Tuning a minibinder against a response regulator transcription factor

The target, a response regulator transcription factor or one domain of it: MHALKTYIVEDSPVIRESLVALLEESVPVEVVGTAEDELTALNWMGDHQRPDDCDLVIVDIYLKGGSGLGVLKAGAGVYKPAKWVVFSNHATPEMRNRCLELGADCVFDKSNEIDELLLYCNRLASNDEAADEKPVPPPVEPTETAPGATASPTAGLA

The starting minibinder, 66 residues long: MFTPEQRAEYNRLLEEESIIYKFFRLFLGLNENKSIEKSAKALRHFKRDYLILQREFKELFERAAQ

Co-folded model of the target and the binder:
């Protein structure tokens, strides 16, 4: 079991530091960075695009300096190697569903579901699903070099 | 007496205090038989975070007492 490389988006210094300590000392997680706002988080992800750079993003949707939904909306669709977890207070059932629609893999409540977050991290680190071990290269852009017709199935593209 | 903005800040600080306490208790429960060093480390982290919140509560109360 290897440590999940984890990025945390949380603007409260005490919550952020407590969460880092809890994760790194209690589950197989290595925190590789943190952000307090949307711009910082999205810039970091733009600089860390390799499959091995990050396995898990934990985001609070109620950021004081910007929208955590903005991080989720902009990041989860394009930062696909990583799993996306919303870890937030005050998430109504409607807001939870909205997070899932935007690409979150899980939503956990800070007050009541801390242990479920830890359990999720343990299961993800155990790699119960082999599909995430070595992601295939992402497909090229739509129209992928328009002059070349796709001559064969891309399933063999390495 | 709190203004609405001060009331919101007070409620936020109470929530953060509750959350860091739950983190600390969970940390201790998960690691109590694994390492005294890890438990002492968790306590140091909690003490630091608690002191930060204590300062923020104090500053809020001082502003409200004006």
């Amino acid at each position: 079991m290897h440590a999940l490389k984890t990025y945390i988006v949380e603007d409260s210094p005490v919550i952020r530091e407590s969460l880092v300590a809890l994760l790194e000392e209690s589950v197989p997680v290595e925190v590789v960075g943190t952000a307090e706002d949307e711009l910082t988080a999205l810039n970091w992800m733009g600089d860390h695009q390799r499959p091995d750079d990050c396995d898990l993003v934990i985001v609070d949707i109620y950021l004081k300096g910007g929208s955590g939904l903005g991080v989720l909306k902009a990041g989860a669709g394009v930062y696909k190697p990583a799993k996306w977890v919303v870890f937030s207070n005050h998430a109504t059932p409607e807001m939870r569903n909205r997070c899932l629609e935007l690409g979150a893999d899980c939503v956990f409540d800070k007050s009541n579901e801390i242990d479920e977050l830890l359990l999720y991290c343990n299961r993800l680190a155990s790699n119960d699903e082999a599909a995430d071990e070595k992601p295939v290269p992402p497909p090229v852009e739509p129209t992928e070099t328009a002059p070349g017709a796709t001559a064969s199935p891309t399933a063999g593209l390495a | 007496m709190f203004t609405p903005e001060q009331r919101a800040e007070y409620n936020r600080l109470l929530e953060e205090e509750s959350i860091i306490y739950k983190f600390f208790r969970l940390f201790l429960g998960l690691n109590e038989n694994k390492s005294i060093e890890k438990s002492a480390k968790a306590l140091r982290h909690f003490k630091r975070d608690y002191l930060i919140l204590q300062r923020e509560f104090k500053e809020l109360f001082e502003r409200a007492a004006q």

The site centers on a target helix running from Pro13 to Ser26, which offers nonpolar residues such as Val14, Ala21 and Leu22 alongside the acidic Glu17, Glu24 and Glu25. Target residues around His90 and from Lys110 to Leu118 extend the surface, and the binder lays two helices across it. All structures and binding outcomes here are computed, not measured. Each candidate mutates the binder and is compared with the parent sequence, the best design up to that point.

1. I20R is predicted to impair binding severely. In the parent, Ile20 on the first helix rests against the target's Val14, whereas the arginine variant cannot be placed reliably on the target. A long, charged side chain probably suits this nonpolar spot poorly, and the parent stays as it is.

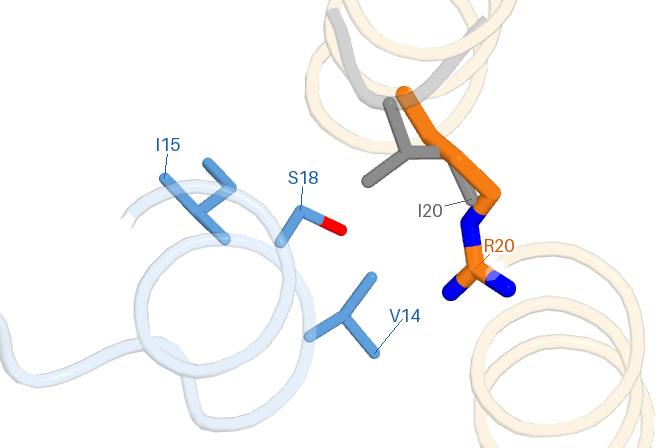
I20R is shown with the old side chain in gray, the new one in orange, and target residues Val14, Ile15 and Ser18 in blue. Throughout, dashed lines are the polar contacts of just the one model drawn; the discussion ignores those that don't recur across predictions.

2. K38H with D49Y gives a predicted loss. On the parent's second helix, Lys38 only grazes target Glu25, while Asp49 lies against target Val14 and hydrogen-bonds to Ser18. The candidate's binding position is uncertain. Tyrosine may be too bulky here, but the two mutations cannot be judged separately.

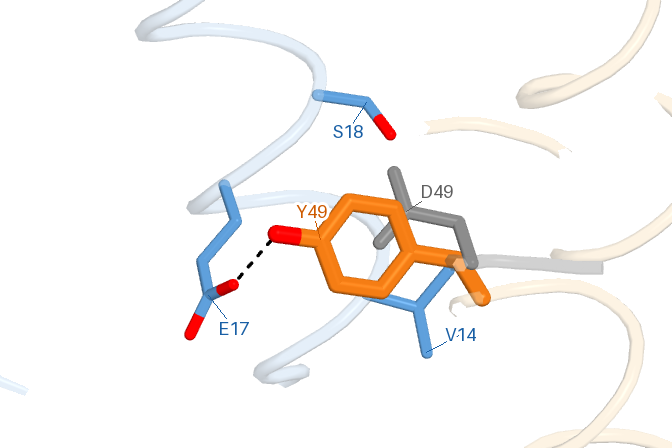
D49Y is shown beside target residues Val14, Glu17 and Ser18.

3. R12K leaves predicted affinity about the same. Arg12, on the binder's first helix, has no consistent partner, while lysine forms a salt bridge with target Asp11. An exposed ion pair may gain little over contact with water, and the parent keeps its arginine.

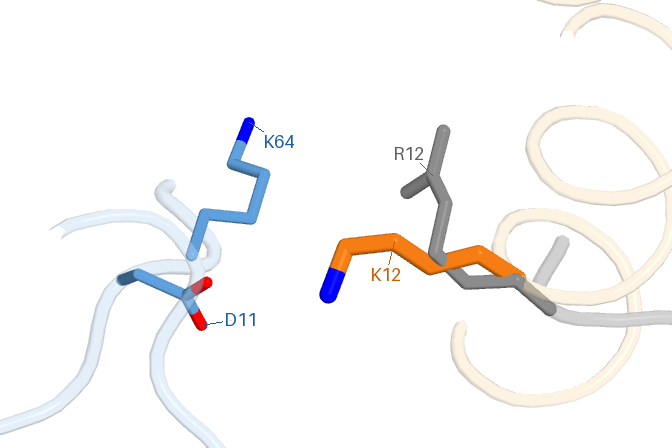
R12K appears with target residues Asp11 and Lys64.

4. Combining F23A and K38E is predicted to weaken binding. The binder's Phe23 nestles among target Ser18, Leu19, Leu22, Phe87 and Ile114, and alanine removes its ring. Meanwhile, K38E puts a negative charge near target Glu25. Either change could be costly, and there is no dependable model of the complex to distinguish them.

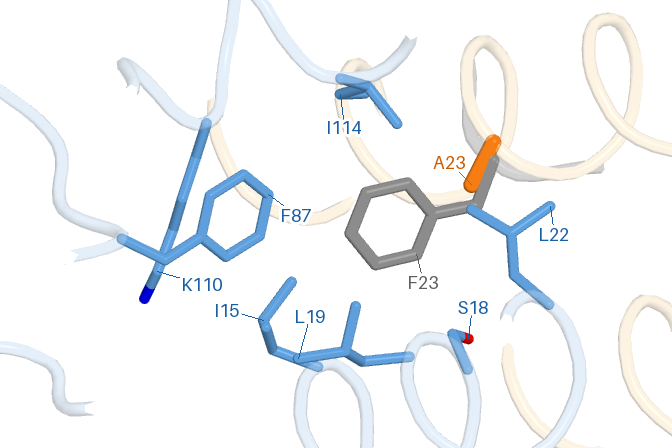
F23A is drawn among target residues including Leu19, Leu22, Phe87 and Ile114.

5. I20F is predicted to improve binding. Phenylalanine meets target Val14 just as isoleucine does, but contacts shift elsewhere: binder Leu26, Leu30 and Ala42 now reach target Leu22, Ser26 and Glu25, respectively, while binder Lys41 loses its salt bridge to Glu25. The larger nonpolar side chain may seat the helices more favorably. I20F joins the parent sequence.

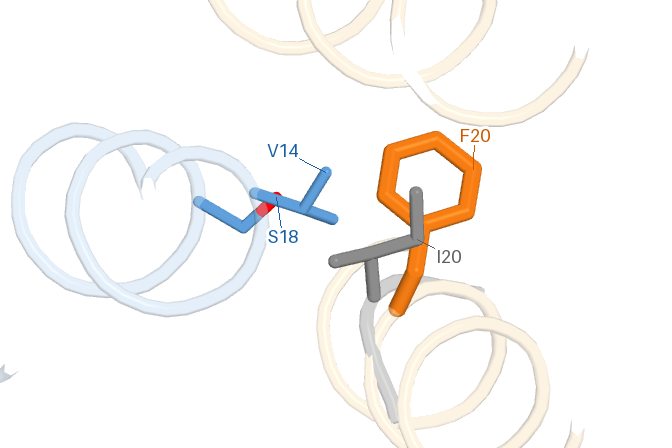
I20F is shown next to target residues Val14 and Ser18.

6. With E15Q and K34W, predicted affinity is much lower. The parent's Glu15 hydrogen-bonds to target Asn89 and His90, and its loop residue Lys34 holds target Glu25 through a salt bridge and a hydrogen bond to the backbone. The candidate finds no well-defined placement. Losing charged anchors at both ends of the site is a plausible cause, though their shares are unknown.

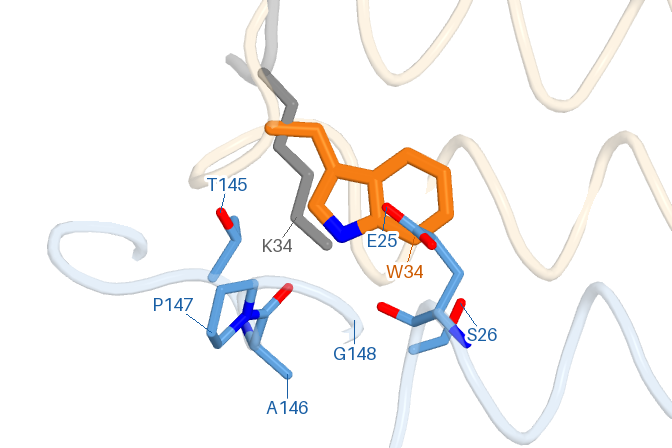
K34W appears with target Glu25, Ser26 and the stretch from Thr145 to Gly148.

7. D49A brings a large predicted gain. In this parent, Asp49 touches target Val14 and Glu17 and hydrogen-bonds to Ser18, whereas alanine keeps only the Val14 contact. Binder Phe46 now reaches target Leu22, and binder Ile52 reaches target Pro13. Removing an acid from beside Glu17 probably relieves repulsion and lets the second helix settle closer, outweighing the lost hydrogen bonding. D49A is carried forward.

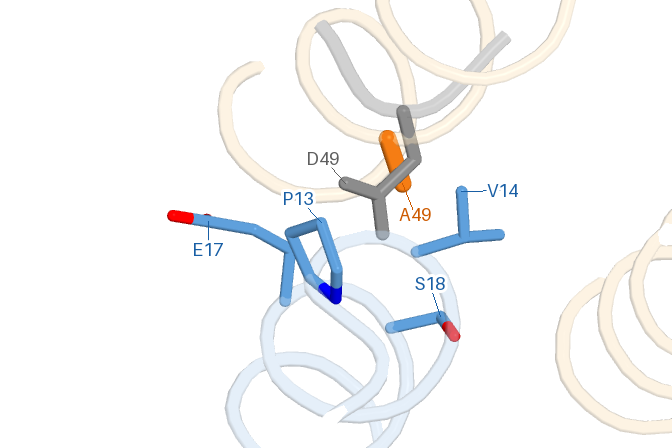
D49A is shown with target residues Pro13, Val14, Glu17 and Ser18.

8. A42K is predicted to diminish binding. Ala42, on the binder's second helix, sits against target Ala21 and Glu25. Lysine keeps those contacts and adds a salt bridge to target Glu24, but binder Phe46 parts from target Leu22. The longer side chain seems to buy an exposed ion pair at the price of more useful nonpolar packing.

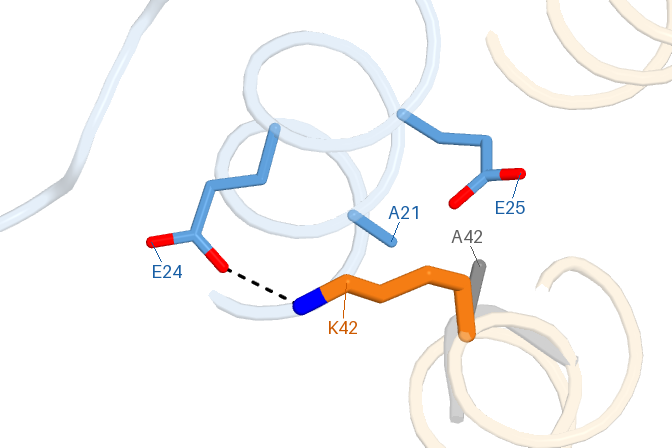
A42K is drawn beside target residues Ala21, Glu24 and Glu25.

9. E16A together with A42L produces a large predicted loss. Binder residue 16 still touches target Ile15 but no longer hydrogen-bonds to Ser12, and Leu42 keeps target Glu25 while losing Ala21. The binder also gives up the links from Lys34 to target Glu25 and the hydrogen bond from His45 to target Glu17. A missing polar anchor and crowding at position 42 could both contribute.

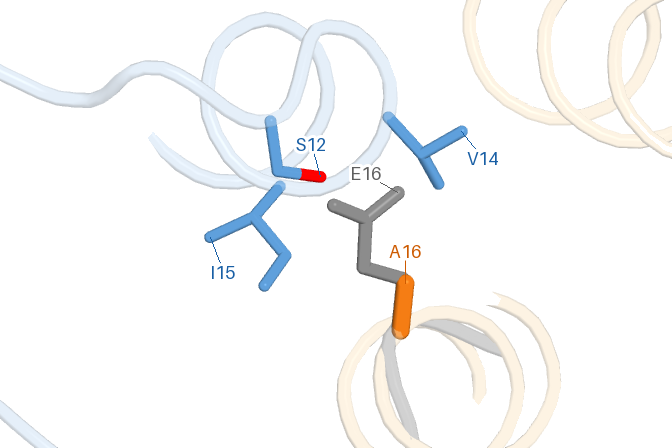
E16A appears with target residues Ser12, Val14 and Ile15.

10. For L26M with F46V, predicted affinity is lower. At binder position 26, methionine keeps target Ile114 and Asp115 and trades Leu118 for Leu22. At position 46, phenylalanine covers target Ser18, Ala21 and Leu22, whereas valine scarcely reaches Ala21. Binder Glu16 also loses target Ile15, and binder Asn31 its hydrogen bond to target Ser26. The missing ring is a plausible cause, although neither mutation is tested alone.

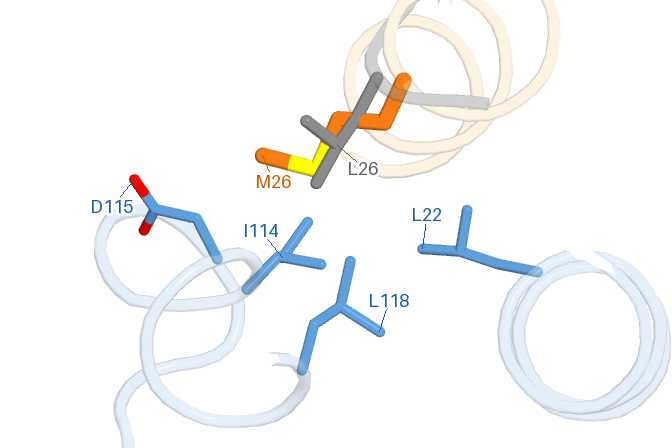
L26M is shown among target residues Leu22, Ile114, Asp115 and Leu118.

11. A42W is predicted to weaken binding sharply. Tryptophan retains alanine's contacts with target Ala21 and Glu25, adds Glu24 and hydrogen-bonds to Glu25. Target Leu22, however, now meets binder Phe27 in place of Phe46. As with lysine, bulk at position 42 appears to disturb the seating of the second helix, so a residue can gain contacts while the overall fit suffers.

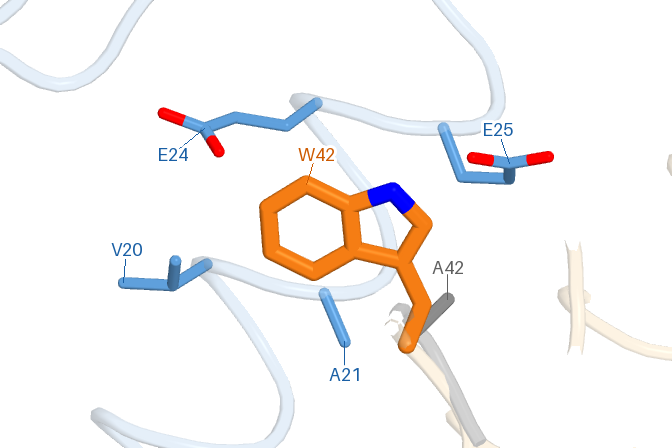
A42W is drawn with target residues Val20, Ala21, Glu24 and Glu25.

12. F23A paired with H45F makes little difference to predicted binding. Ala23 only brushes the target pocket that the ring fills, and binder Leu26 loses target Leu118. On the second helix, Phe45 gives up histidine's hydrogen bond to target Glu17 but lies along Glu17, Val20 and Ala21. The effects may cancel, or both may be small. Neither mutation is kept.

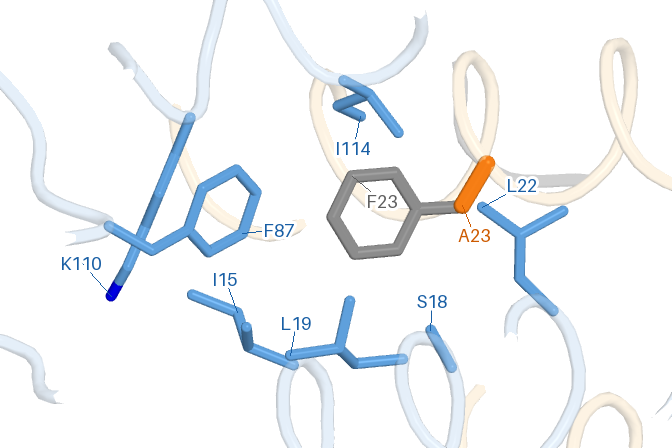
F23A appears with target residues including Ser18, Leu22, Phe87 and Ile114.

13. K34R and A49R together are predicted to impair binding greatly. The parent's Lys34 pairs with target Glu25 and its Ala49 fits against target Val14, but the candidate yields no trustworthy arrangement for comparison. K34R preserves the charge, so suspicion falls more naturally on the much larger residue at position 49, though the pair does not prove it.

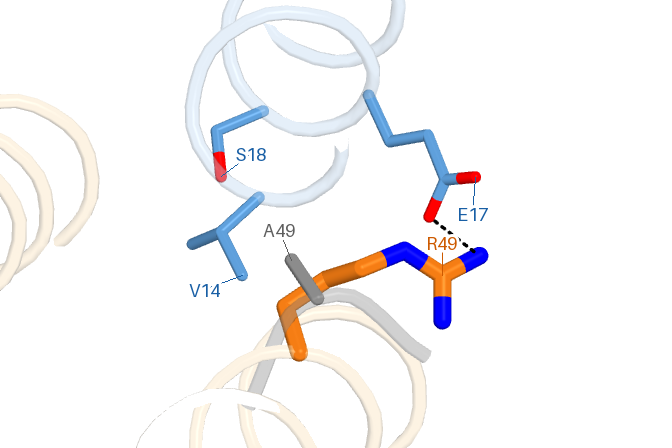
A49R is shown beside target residues Val14, Glu17 and Ser18.

14. G29R with H45R is predicted to strengthen binding. The parent's His45 hydrogen-bonds to target Glu17 and touches Ala21; arginine makes a salt bridge with Glu17 and lies across both Val20 and Ala21. Binder position 29 goes from no regular contact to a glancing one with target Asp115. The contacts point toward Arg45, but replacing glycine may also steady the first helix. Both mutations enter the parent sequence.

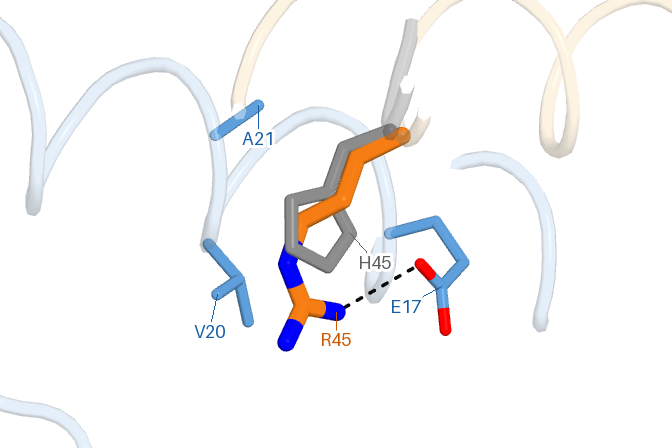
H45R is drawn with target residues Glu17, Val20 and Ala21.

15. F23E leads to a steep predicted loss. The parent's ring occupies a largely nonpolar pocket that includes target Leu19, Leu22, Phe87 and Ile114, and with glutamate the binder has no convincing position on the target. The likely reason is the cost of taking a carboxylate out of water and surrounding it with hydrocarbon.

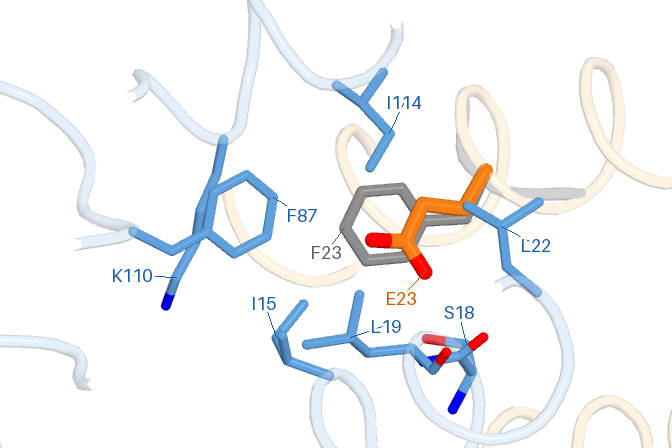
F23E is shown among target residues including Leu19, Leu22, Phe87 and Ile114.

16. With K41S, predicted affinity is essentially unchanged. Lys41, on the binder's second helix, just skims target Glu24, and serine makes no lasting contact. This position seems peripheral in the current parent, which retains lysine.

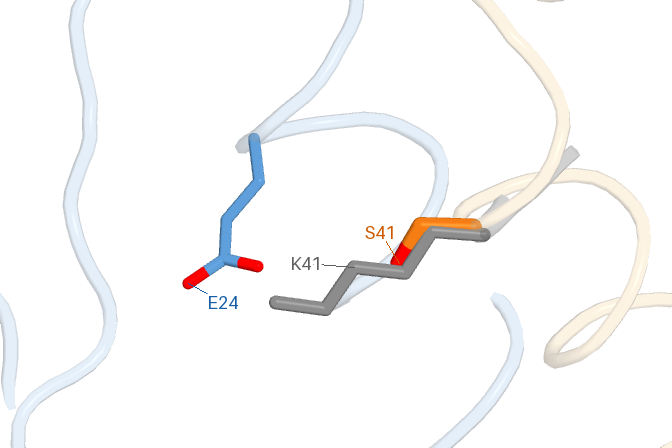
K41S appears next to target residue Glu24.

17. F23A on its own leaves predicted binding about level. Alanine keeps only faint contact with target Ser18, Leu22 and Ile114, and binder Phe20 loses target Val14 and Ser18. The contacts do not explain why this costs so little. The result suggests that the loss in candidate 4 involves K38E or that earlier parent's greater reliance on the ring. Phe23 stays.

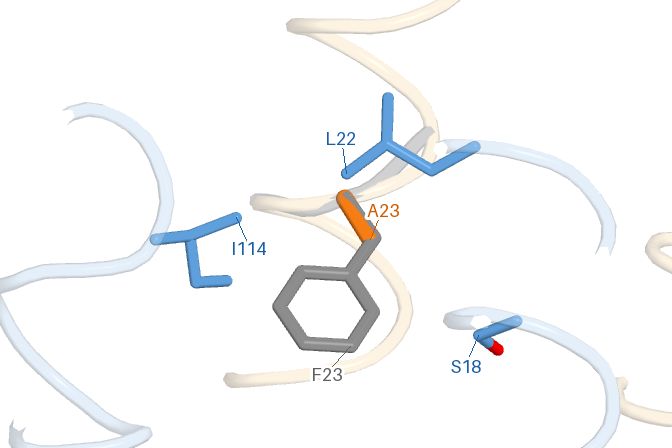
F23A is drawn beside target residues Ser18, Leu22 and Ile114.

18. A49M with L53P is predicted to diminish binding. Both positions still touch target Val14, and Met49 also reaches target Glu17. Binder Glu16, Phe23 and Arg45 gain packing, but binder Arg48 loses its salt bridge to Glu17, and binder Ala42 and Ile52 lose target Ala21 and Pro13, respectively. Methionine's bulk may displace the second helix, or proline, which lacks a backbone hydrogen bond donor, may distort it.

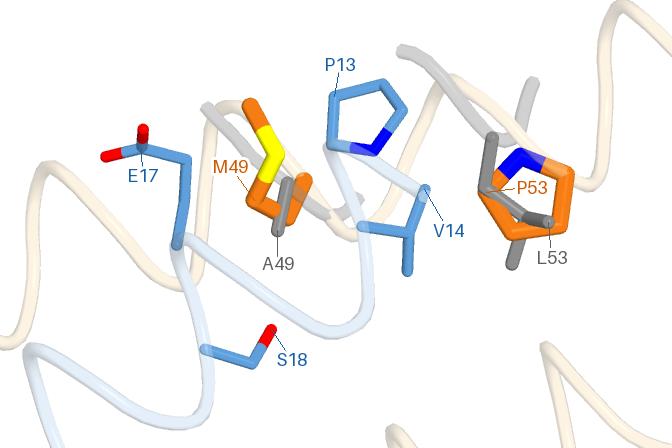
A49M and L53P are shown with target residues Pro13, Val14, Glu17 and Ser18.

The best design overall is candidate 14, which carries I20F, G29R, H45R and D49A. Its predicted affinity is much higher than that of the starting minibinder, and its interface is modelled with confidence.

Its sequence: MFTPEQRAEYNRLLEEESIFYKFFRLFLRLNENKSIEKSAKALRRFKRAYLILQREFKELFERAAQ

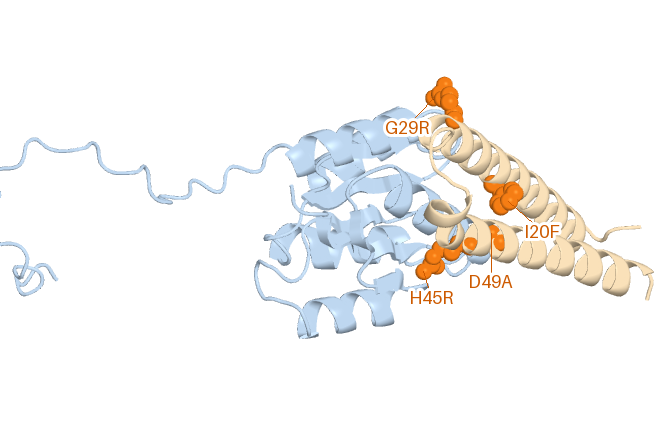
The whole final complex is shown with the target in pale blue, the binder in pale orange, and the side chains changed by I20F, G29R, H45R and D49A as orange spheres.

The predictions favor a binder with a nonpolar center. Phenylalanine at position 20 suits target Val14 better than isoleucine and far better than arginine. Binder Leu26 and Phe46 both meet target Leu22, and changing them together brings a predicted loss. Position 23 faces the pocket by target Phe87 and Ile114 and accepts phenylalanine or, in the later parents, alanine, but not glutamate.

Where the second helix runs close to the target, the predictions favor small side chains: alanine at position 42, opposite target Ala21 and Glu25, and at position 49, opposite target Val14. Around the edges they favor complementary polar groups, with binder Arg45 and Arg48 facing target Glu17, binder Lys34 facing target Glu25, and binder Glu15 and Glu16 hydrogen-bonding to the target's loops. Support for these comes from modelled contacts and paired mutations, so their individual worth is less certain. The main things to avoid are charge at positions 20 and 23, an acid or probably any large residue at 49, and bulk at 42, even when it offers a new salt bridge or hydrogen bond.